# Antibody variants against a Rieske iron-sulfur subunit

The target is the cytochrome bc1 complex Rieske iron-sulfur subunit from Streptosporangiaceae.

Target sequence: MLTRRALITRVGAAGAGSVVFLWPSAAEAESEAAGPVLASTKGIPVGGGKIVKGKYVITQPKKGLYKCFSAKCTHQGCTVASVSGGAINCPCHGSKFSATTGRVLNGPAKRPLAQKRIKVAKGKIRLA

Starting antibody Fv, with the heavy and light chains each numbered sequentially: VH: EVKLVESGGGLVKPGGSLKLSCTASGIDINEKIMSWVRQIPEKRLEWVASIITEELTYYPDSVKGRFTISRDNVRNILYLQMSSLRSEDTALYYCARLFTESYWGQGTLVTVSS VL: DIVMTQAAFSNPVTLGTSASISCRSTKSLQDSNGFHSLYWYLQKPGQSPQLLIYQATNRASGVPDRFSSSGSGTDFTLRISRVEAEDVGVYYCAQDLHYPLTFGGGTKLEIK

The predicted pose of the binder on its target:
């Protein structure tokens, strides 16, 4: 069922006028919700990282500092496989990217990984 | 052609200091992983330092606090500052890019002896 | 620290036959995605090391296909089919999964 606020007929007999009861709409949920939880901080060792859903790599290059990047290697689109030694490692042709900045450390890739904004709170890491 | 040329090795007394240089050509070392690896002739290789970024460096416990890796990105030179040298630091020291873009210099010999 | 162990010498081989070189680690080299952070280097006489294999199974640029590598967890093997005289040297395994970075002690390939 389409849940678009404006044009969806609210078939409700419950004494609430459409004006009085603001639908807890996608807009209200969107404005209050942080993005989805990507990972727990406990799952990410210092100097390490975690690949999430094949789409994101989250790193902890220094204790308490967390970063997130696209997991898509910029050489030929492989998913990065690991985080070690301050680097995010692509398995296909051996490209390495900074776990701190996403910049290329070792080719053959030539462009950085896209950095993603995150929030870290109460042991959870979320897209921002 | 990538070329890494080490220099600055020599004889030094225990407790002394030495600064190794590695001049790179054919590759810009700025923002690259650069490493120092040492080898006692015909013996095992030992990693002794890596620089990932100017703010992120790594060392094994055997040299931590005594060795410092750094670089001059304008002149394209990698450094290894060694202090409080010990006899077990005697080795051939390679400047290297490890792993998939692997290039090694020919090494510079450091001898720590009284 | 992850210790990498190799025998100091291979069994001597006849030119044109196969050789195998083993490497063992004290901890698994497998990452969270099933890939192994294992590398093989060759140091020919009088030369500095050169990379042969990265991430356990991938040949570095310019390395002939007679070099191959297999293994998982803690046990890895470099295989050289049709050994040539230019293959003489010391073969080192290495890992970068965990600091400190560590190399095996090296295995010298000998020709009969």
């Amino acid at each position: 069922m389409l849940t678009r606020r404006a044009l969806i007929t609210r078939v409700g007999a419950a004494g609430a006028g459409s004006v009085v009861f603001l639908w807890p709409s996608a807009a209200e949920a969107e404005s209050e919700a942080a993005g989805p939880v990507l990972a727990s901080t406990k799952g990410i060792p210092v100097g390490g990282g975690k690949i999430v859903k094949g789409k994101y790599v989250i790193t902890q290059p220094k204790k308490g500092l967390y970063k997130c990047f696209s997991a898509k290697c910029t050489h030929q689109g492989c998913t990065v496989a690991s985080v070690s030694g301050g680097a995010i490692n692509c398995p296909c042709h051996g490209s390495k990217f900074s776990a701190t900045t996403g910049r290329v450390l070792n080719g053959p890739a030539k462009r950085p990984l896209a950095q993603k904004r995150i929030k870290v709170a109460k042991g959870k890491i979320r897209l921002a | 052609e990538v070329k890494l040329v080490e220099s600055g090795g020599g004889l030094v007394k225990p407790g002394g200091s030495l600064k190794l240089s590695c001049t790179a050509s054919g590759i810009d070392i700025n923002e690259k992983i650069m490493s120092w690896v040492r080898q006692i002739p015909e013996k095992r290789l030992e990693w002794v330092a890596s620089i990932i970024t100017e703010e992120l460096t790594y060392y094994p416990d055997s040299v931590k606090g005594r060795f410092t890796i750094s670089r001059d990105n304008v002149r394209n030179i990698l450094y290894l500052q060694m202090s409080s040298l010990r006899s077990e630091d005697t080795a051939l020291y390679y400047c290297a890019r490890l792993f998939t873009e692997s290039y090694w210099g020919q090494g510079t010999l450091v001898t720590v002896s009284s | 620290d992850i210790v990498m162990t190799q025998a100091a010498f291979s069994n001597p081989v006849t030119l044109g036959t196969s050789a195998s070189i083993s490497c063992r680690s004290t901890k698994s080299l497998q990452d969270s995605n099933g890939f192994h952070s294992l590398y093989w280097y060759l140091q020919k006489p009088g030369q500095s090391p050169q990379l042969l294999i990265y991430q356990a199974t991938n040949r570095a640029s310019g390395v002939p296909d007679r070099f191959s590598s297999s293994g998982s967890g803690t046990d890895f093997t470099l295989r050289i089919s049709r050994v040539e005289a230019e293959d003489v040297g010391v073969y080192y395994c290495a890992q970068d999964l965990h600091y400190p970075l560590t190399f095996g002690g090296g295995t010298k390939l000998e020709i009969k």

All structures and binding effects described here are computed predictions, not measurements.

1. The first mutant combines heavy Y58W and heavy F99D. In the parent, here the starting antibody, Tyr58 rests against target Gly85 and Phe99 against target Lys96. The binder bearing both swaps is predicted to engage the target far less tightly than the parent does. No reliable pose emerges. Tryptophan may crowd the glycine, or aspartate, despite its complementary charge, may be a poor substitute for a ring lying along the lysine.

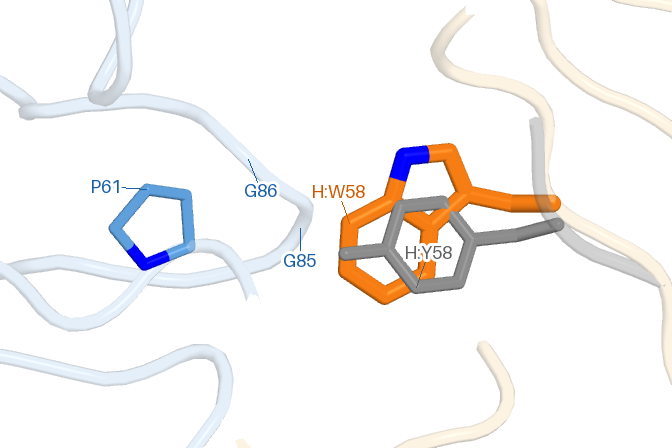
Heavy Y58W, laid onto the parent's pose near target Pro61, Gly85 and Gly86, with the old side chain gray, the new one orange and target residues blue. Throughout, dashed lines are the polar contacts of just the one model drawn; the text follows the consensus of the predictions, so the two can differ.

2. Light D96T replaces an aspartate that forms a salt bridge with target Lys96 and hydrogen-bonds through its backbone to target Ser84. The swap is predicted to stabilize the complex, and this mutant becomes the parent. Thr96 makes no lasting contact, but the heavy chain adjusts. Lys32 meets target Leu105, Ile33 forms a backbone-to-backbone hydrogen bond with that leucine, and Glu55 pairs with target Lys62, while Glu101 stops packing on target Asn106. The old salt bridge may have been worth less than the seating its removal allows.

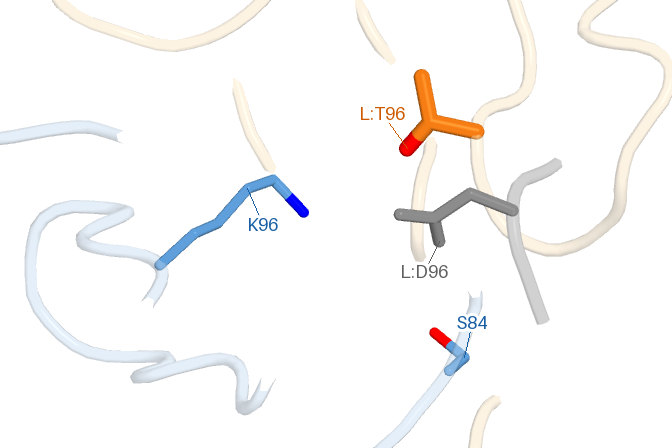
Light D96T beside target Ser84 and Lys96.

3. Heavy F99M comes with light N33S. Phe99 lies against target Lys96 and Asn106, and Asn33 against target Ala81. With these swaps, the antibody ends up a much weaker binder in the prediction. The model cannot place it with confidence. Flexible methionine may not reproduce the flat face of phenylalanine, and serine may fall short of the alanine, but the two effects cannot be separated.

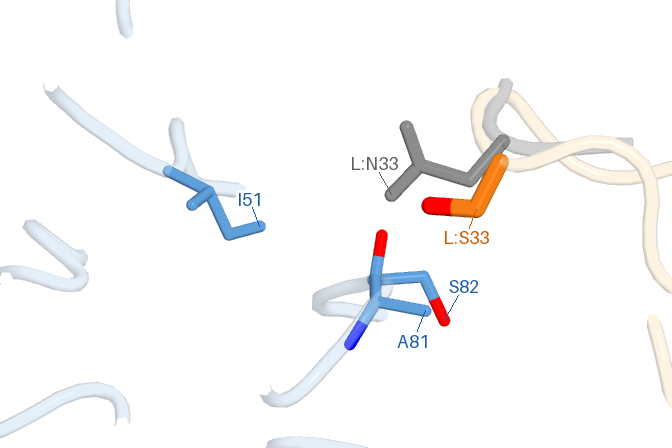
Light N33S, laid onto the parent's pose near target Ile51, Ala81 and Ser82.

4. The next swaps are heavy I33T and light L97S. Ile33 both packs and hydrogen-bonds with target Leu105, whereas Leu97 only grazes target Ser84. The pair probably leaves the antibody binding much less tightly, by the model's estimate. No dependable pose is found. Threonine keeps the backbone groups and branching of isoleucine but offers the leucine less hydrocarbon, a plausible cost. Serine could also disturb its own loop.

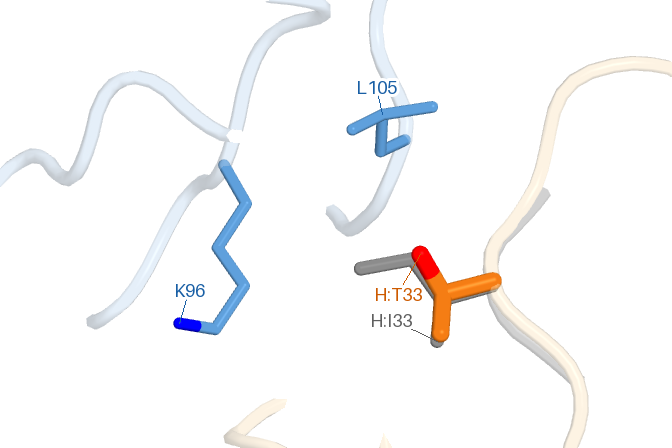
Heavy I33T, laid onto the parent's pose near target Lys96 and Leu105.

5. Heavy I52V and heavy L56D alter the same loop, CDR-H2. Ile52 sits against target Gly86, and Leu56 brushes target Gly85 and Gly86. This mutant is expected to engage the target far less tightly than the parent. Its placement is uncertain. Glycines expose bare backbone that a partner must approach closely, so shortening Ile52 may leave a gap, while aspartate brings a charge with no evident partner.

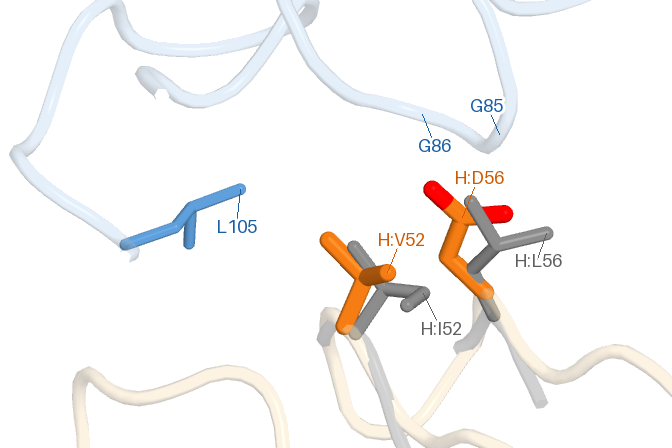
Heavy I52V and L56D near target Gly85, Gly86 and Leu105.

6. Heavy K32E accompanies light L97M. Lys32 leans on target Leu105, and Leu97 is in marginal contact with target Ser84. The computed outcome is a strongly destabilized complex. Without a trustworthy pose, the cause stays open. Glutamate reverses the charge and has less hydrocarbon to lay against a leucine, though the methionine may also contribute.

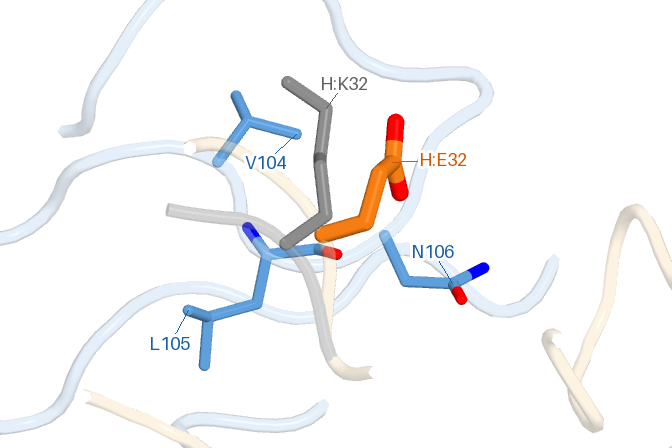
Heavy K32E, laid onto the parent's pose near target Val104, Leu105 and Asn106.

7. Heavy K32Y and light F35Y introduce two tyrosines. Lys32 contacts target Leu105, while Phe35 covers target Ala81 and Pro91. Swap both in and the antibody ends up a far weaker predicted binder. The model settles on no convincing arrangement. A rigid ring may not fit where the slender lysine does, or the hydroxyl added at light 35 may be hard to accommodate.

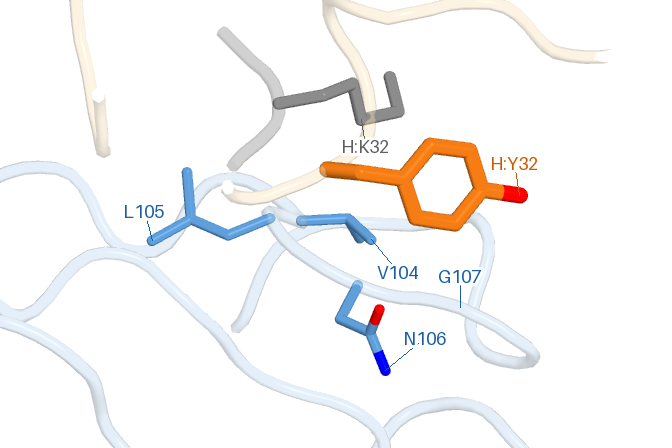
Heavy K32Y beside target Val104, Leu105, Asn106 and Gly107.

8. Light D31Y is paired with light F35Y, both in CDR-L1. Asp31 scarcely reaches target Ser82, and Phe35 lies over target Ala81 and Pro91. Together the swaps probably leave the antibody binding more tightly, according to the prediction, and both pass into the new parent. Tyr31 now covers Ala81 and Pro91, while Tyr35 contacts Pro91 and target Cys92. Light Asn33 also meets the proline, and light Gln55 hydrogen-bonds to its backbone. Heavy Arg97 gains a bond to the backbone of target Leu105, although heavy Lys32 loses its packing and heavy Thr100 some hydrogen bonds. Aromatic faces suit proline rings, which may explain the gain. Since F35Y is tolerated here, K32Y becomes the likelier liability in the preceding mutant.

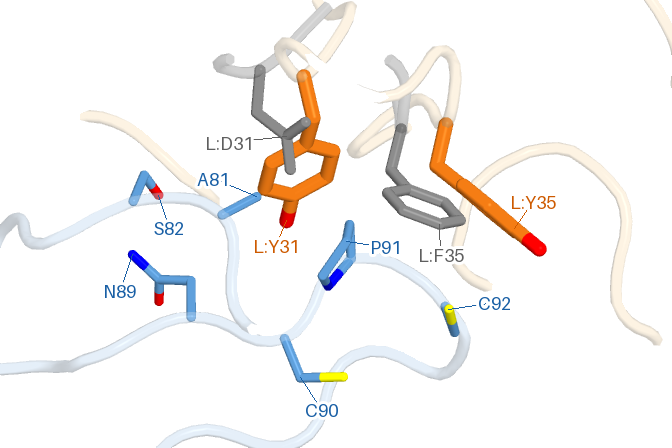
Light D31Y and F35Y around target Ala81, Pro91 and Cys92, with the old binder laid onto the new pose.

9. Heavy T100G is combined with light Y31F. Thr100 touches target Gly94 and hydrogen-bonds to target Asn106 and the backbone of target Gly107. Tyr31 rests on target Ala81 and Pro91. The binder bearing these swaps is modelled to engage the target far less tightly than the parent. Phe31 keeps that packing and adds target Ser82, but Gly100 retains only a faint contact with Asn106, and heavy Glu101 loses its bond to Gly107. The contacts point toward the glycine, which removes a side chain and may loosen CDR-H3, though neither swap is tested alone.

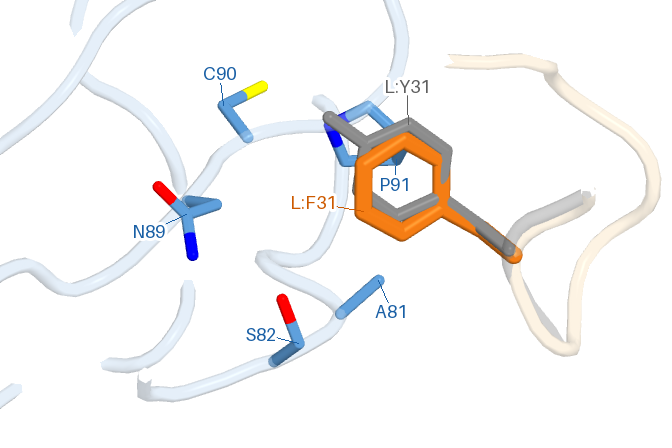
Light Y31F near target Ala81, Ser82 and Pro91.

10. This mutant carries heavy T100Y and light S32A. Thr100 contacts target Gly94 and makes hydrogen bonds with target Asn106 and Gly107, while Ser32 just skims target Ala81. The predicted outcome is a greatly stabilized complex, and both swaps are carried forward. Tyr100 lies across Gly107 and target Pro108, and Ala32 meets target Pro91 as light Asn33 leaves it. The backbones of heavy Leu98 and Glu101 now bond to Asn106, which heavy Arg97 releases, and heavy Ile52 packs on target Gly86. Each new side chain sets a nonpolar surface against a proline, so either or both may account for the gain.

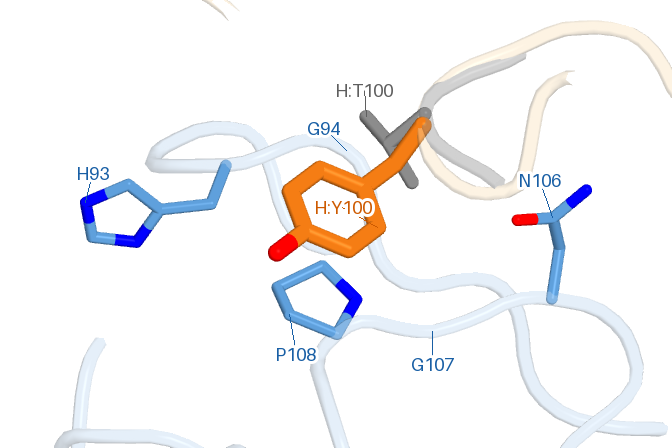
Heavy T100Y near target Gly94, Asn106, Gly107 and Pro108.

11. Light Y35P joins light Y39F. Tyr35 contacts target Pro91 and Cys92, and Tyr39 lightly touches target Gly94. With this pair, the antibody ends up a much weaker binder in the calculation. Pro35 still reaches both residues, but Phe39 has no persistent contact. Light Ala32 leaves Pro91, and light Tyr31 packs on target Asn89 while losing a hydrogen bond it makes in the parent to the backbone of target Cys90. Proline's constrained backbone may shift CDR-L1, and the missing hydroxyl at light 39 could add to the cost.

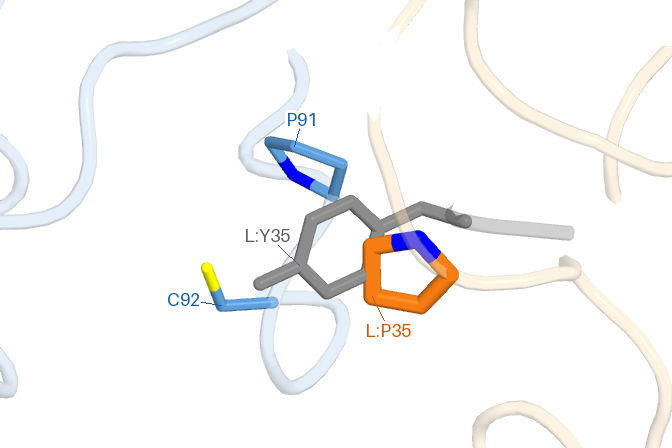
Light Y35P beside target Pro91 and Cys92.

12. Heavy Y100I is tried with light Y31F. Tyr100 spans target Gly107 and Pro108, while Tyr31 covers target Ala81 and Pro91 and bonds to the Cys90 backbone. The model suggests that these swaps leave the antibody binding far less tightly. Ile100 contacts only Pro108, and Phe31 keeps its packing but lacks the hydrogen bond. Heavy Leu98 loses its backbone bond to target Asn106, while light Leu97 gains one to target Ser84. Hydrophobicity alone seems insufficient, as a broad ring at heavy 100, a hydroxyl at light 31, or both appear to matter.

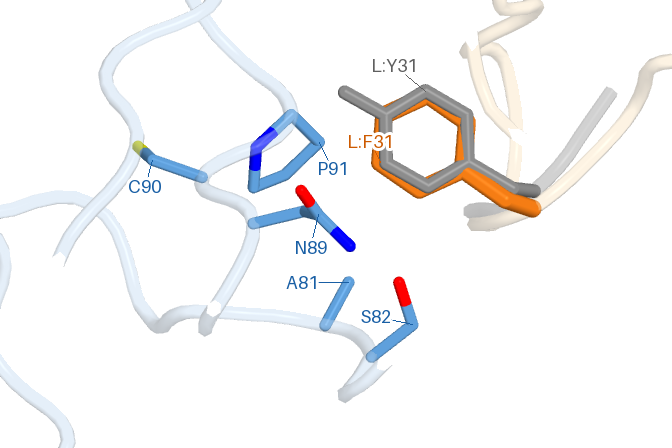
Light Y31F near target Ala81, Cys90 and Pro91.

13. Heavy I52W enlarges the residue that sits against target Gly86. The binder bearing this lone swap is predicted to engage the target much less tightly than the parent does. No credible pose results. The indole is probably too bulky for so close an approach to the target's backbone. Alongside the earlier valine mutant, this suggests a site particular about size and shape.

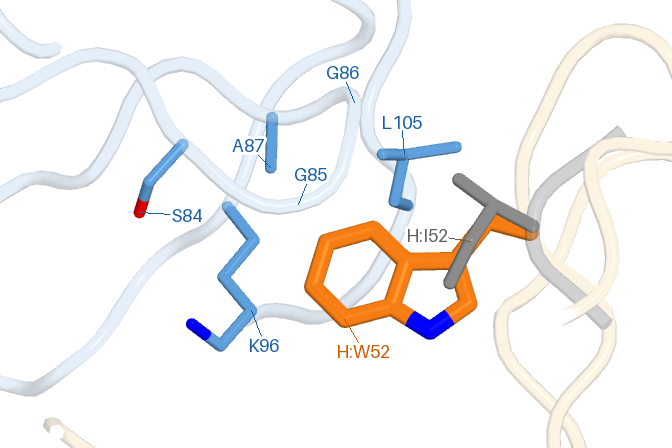
Heavy I52W, laid onto the parent's pose near target Gly85, Gly86 and Leu105.

14. Heavy I52R comes with light Y54F, a framework swap. Ile52 contacts target Gly86, and Tyr54 lies against target His93. The modelled outcome is severe destabilization of the complex. The antibody's position is unresolved. Long, charged arginine plausibly fits poorly where compact isoleucine sits, though the loss of the tyrosine hydroxyl cannot be excluded as a cause.

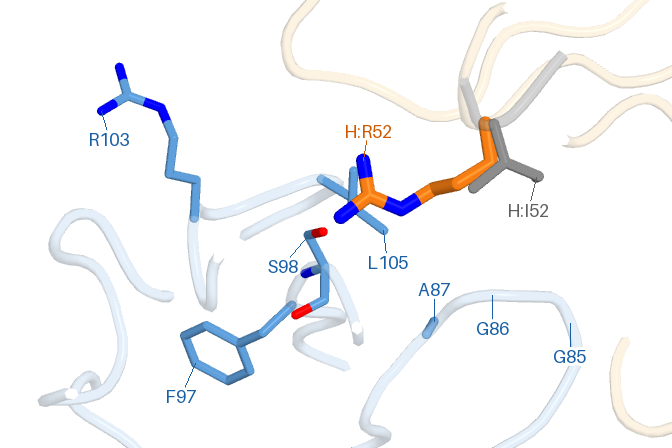
Heavy I52R, laid onto the parent's pose near target Gly86, Arg103 and Leu105.

15. Light Y39R replaces a tyrosine that makes only glancing contact with target Gly94. Swap in arginine and the antibody ends up, by prediction, a far weaker binder. No well-defined pose remains. So slight a contact does not explain the result. The tyrosine may instead support the neighboring loops, a role that both phenylalanine and arginine could fill poorly.

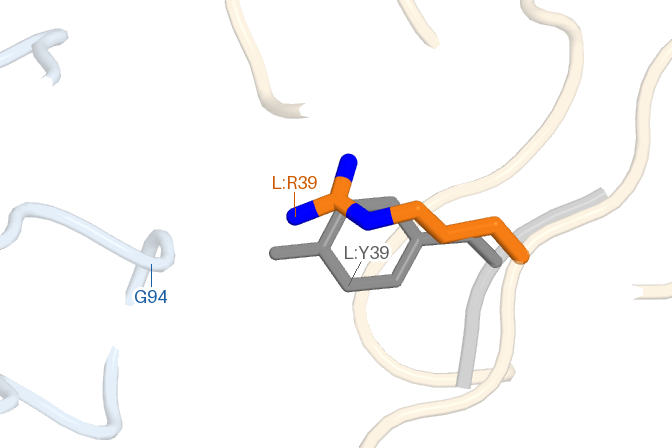
Light Y39R beside target Gly94.

16. Heavy K32I is paired with light Y31F. Lys32 now only brushes target Leu105, and Tyr31 packs on target Ala81 and Pro91 while bonding to the Cys90 backbone. The swaps probably leave the antibody binding much less tightly, as computed. Ile32 does pack on Leu105, and light Gln55 on Pro91, but Phe31 keeps only the proline. Heavy Arg97 and Leu98 lose their bonds to Leu105 and target Asn106, and heavy Tyr100 trades packing on target Gly107 for a backbone bond. Every mutant containing Y31F fares poorly, which hints that the hydroxyl matters, but each also carries another swap.

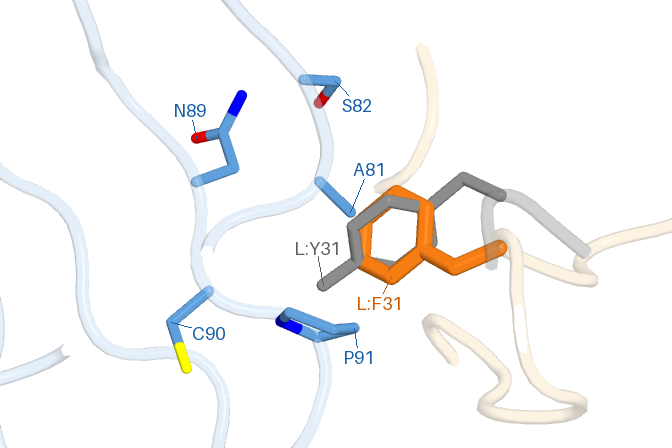
Light Y31F near target Ala81, Asn89, Cys90 and Pro91.

The best design overall is mutant 10, which carries heavy T100Y and light D31Y, S32A, F35Y and D96T. It has a confidently modelled interface and is predicted to bind far more strongly than the starting antibody.

Final sequence: VH: EVKLVESGGGLVKPGGSLKLSCTASGIDINEKIMSWVRQIPEKRLEWVASIITEELTYYPDSVKGRFTISRDNVRNILYLQMSSLRSEDTALYYCARLFYESYWGQGTLVTVSS VL: DIVMTQAAFSNPVTLGTSASISCRSTKSLQYANGYHSLYWYLQKPGQSPQLLIYQATNRASGVPDRFSSSGSGTDFTLRISRVEAEDVGVYYCAQTLHYPLTFGGGTKLEIK

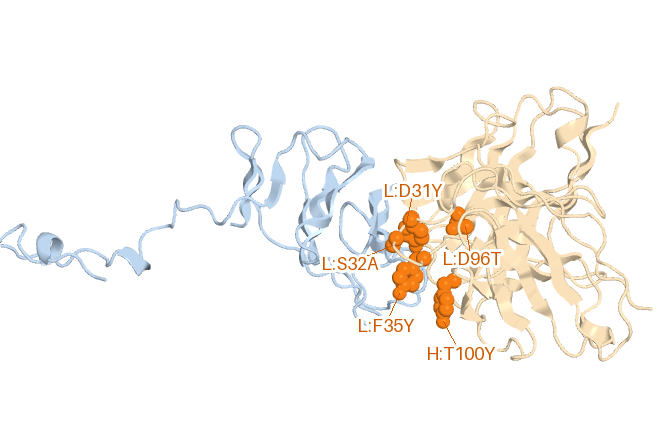
The whole final complex, with the target pale blue, the binder pale orange and the side chains that differ from the start as orange spheres.

For this target, the predictions favor aromatic rings against two prolines. Light Tyr31 and Tyr35, with small Ala32, surround target Pro91, and Tyr31 also bonds to the Cys90 backbone. Heavy Tyr100 covers target Gly107 and Pro108. Since these residues arrive in pairs, their individual contributions remain uncertain.

Elsewhere, the favored design keeps branched hydrophobic side chains, with heavy Ile33 on target Leu105 and heavy Ile52 on target Gly86. Rings line the rest: heavy Phe99 on target Lys96 and Asn106, heavy Tyr58 and light Tyr99 on target Gly85, and light Tyr54 on target His93. Heavy Arg97, Leu98 and Glu101 hydrogen-bond along target Leu105 to Gly107, while heavy Glu31 and Glu55 pair with target Arg103 and Lys62.

At light 96, the predictions prefer neutral threonine to a salt-bridging aspartate. They argue most directly against tryptophan at heavy 52 and arginine at light 39. With less certainty, they discourage replacing heavy Lys32 or Phe99, giving up the ring at heavy 100, removing the hydroxyl at light 31, or placing proline at light 35.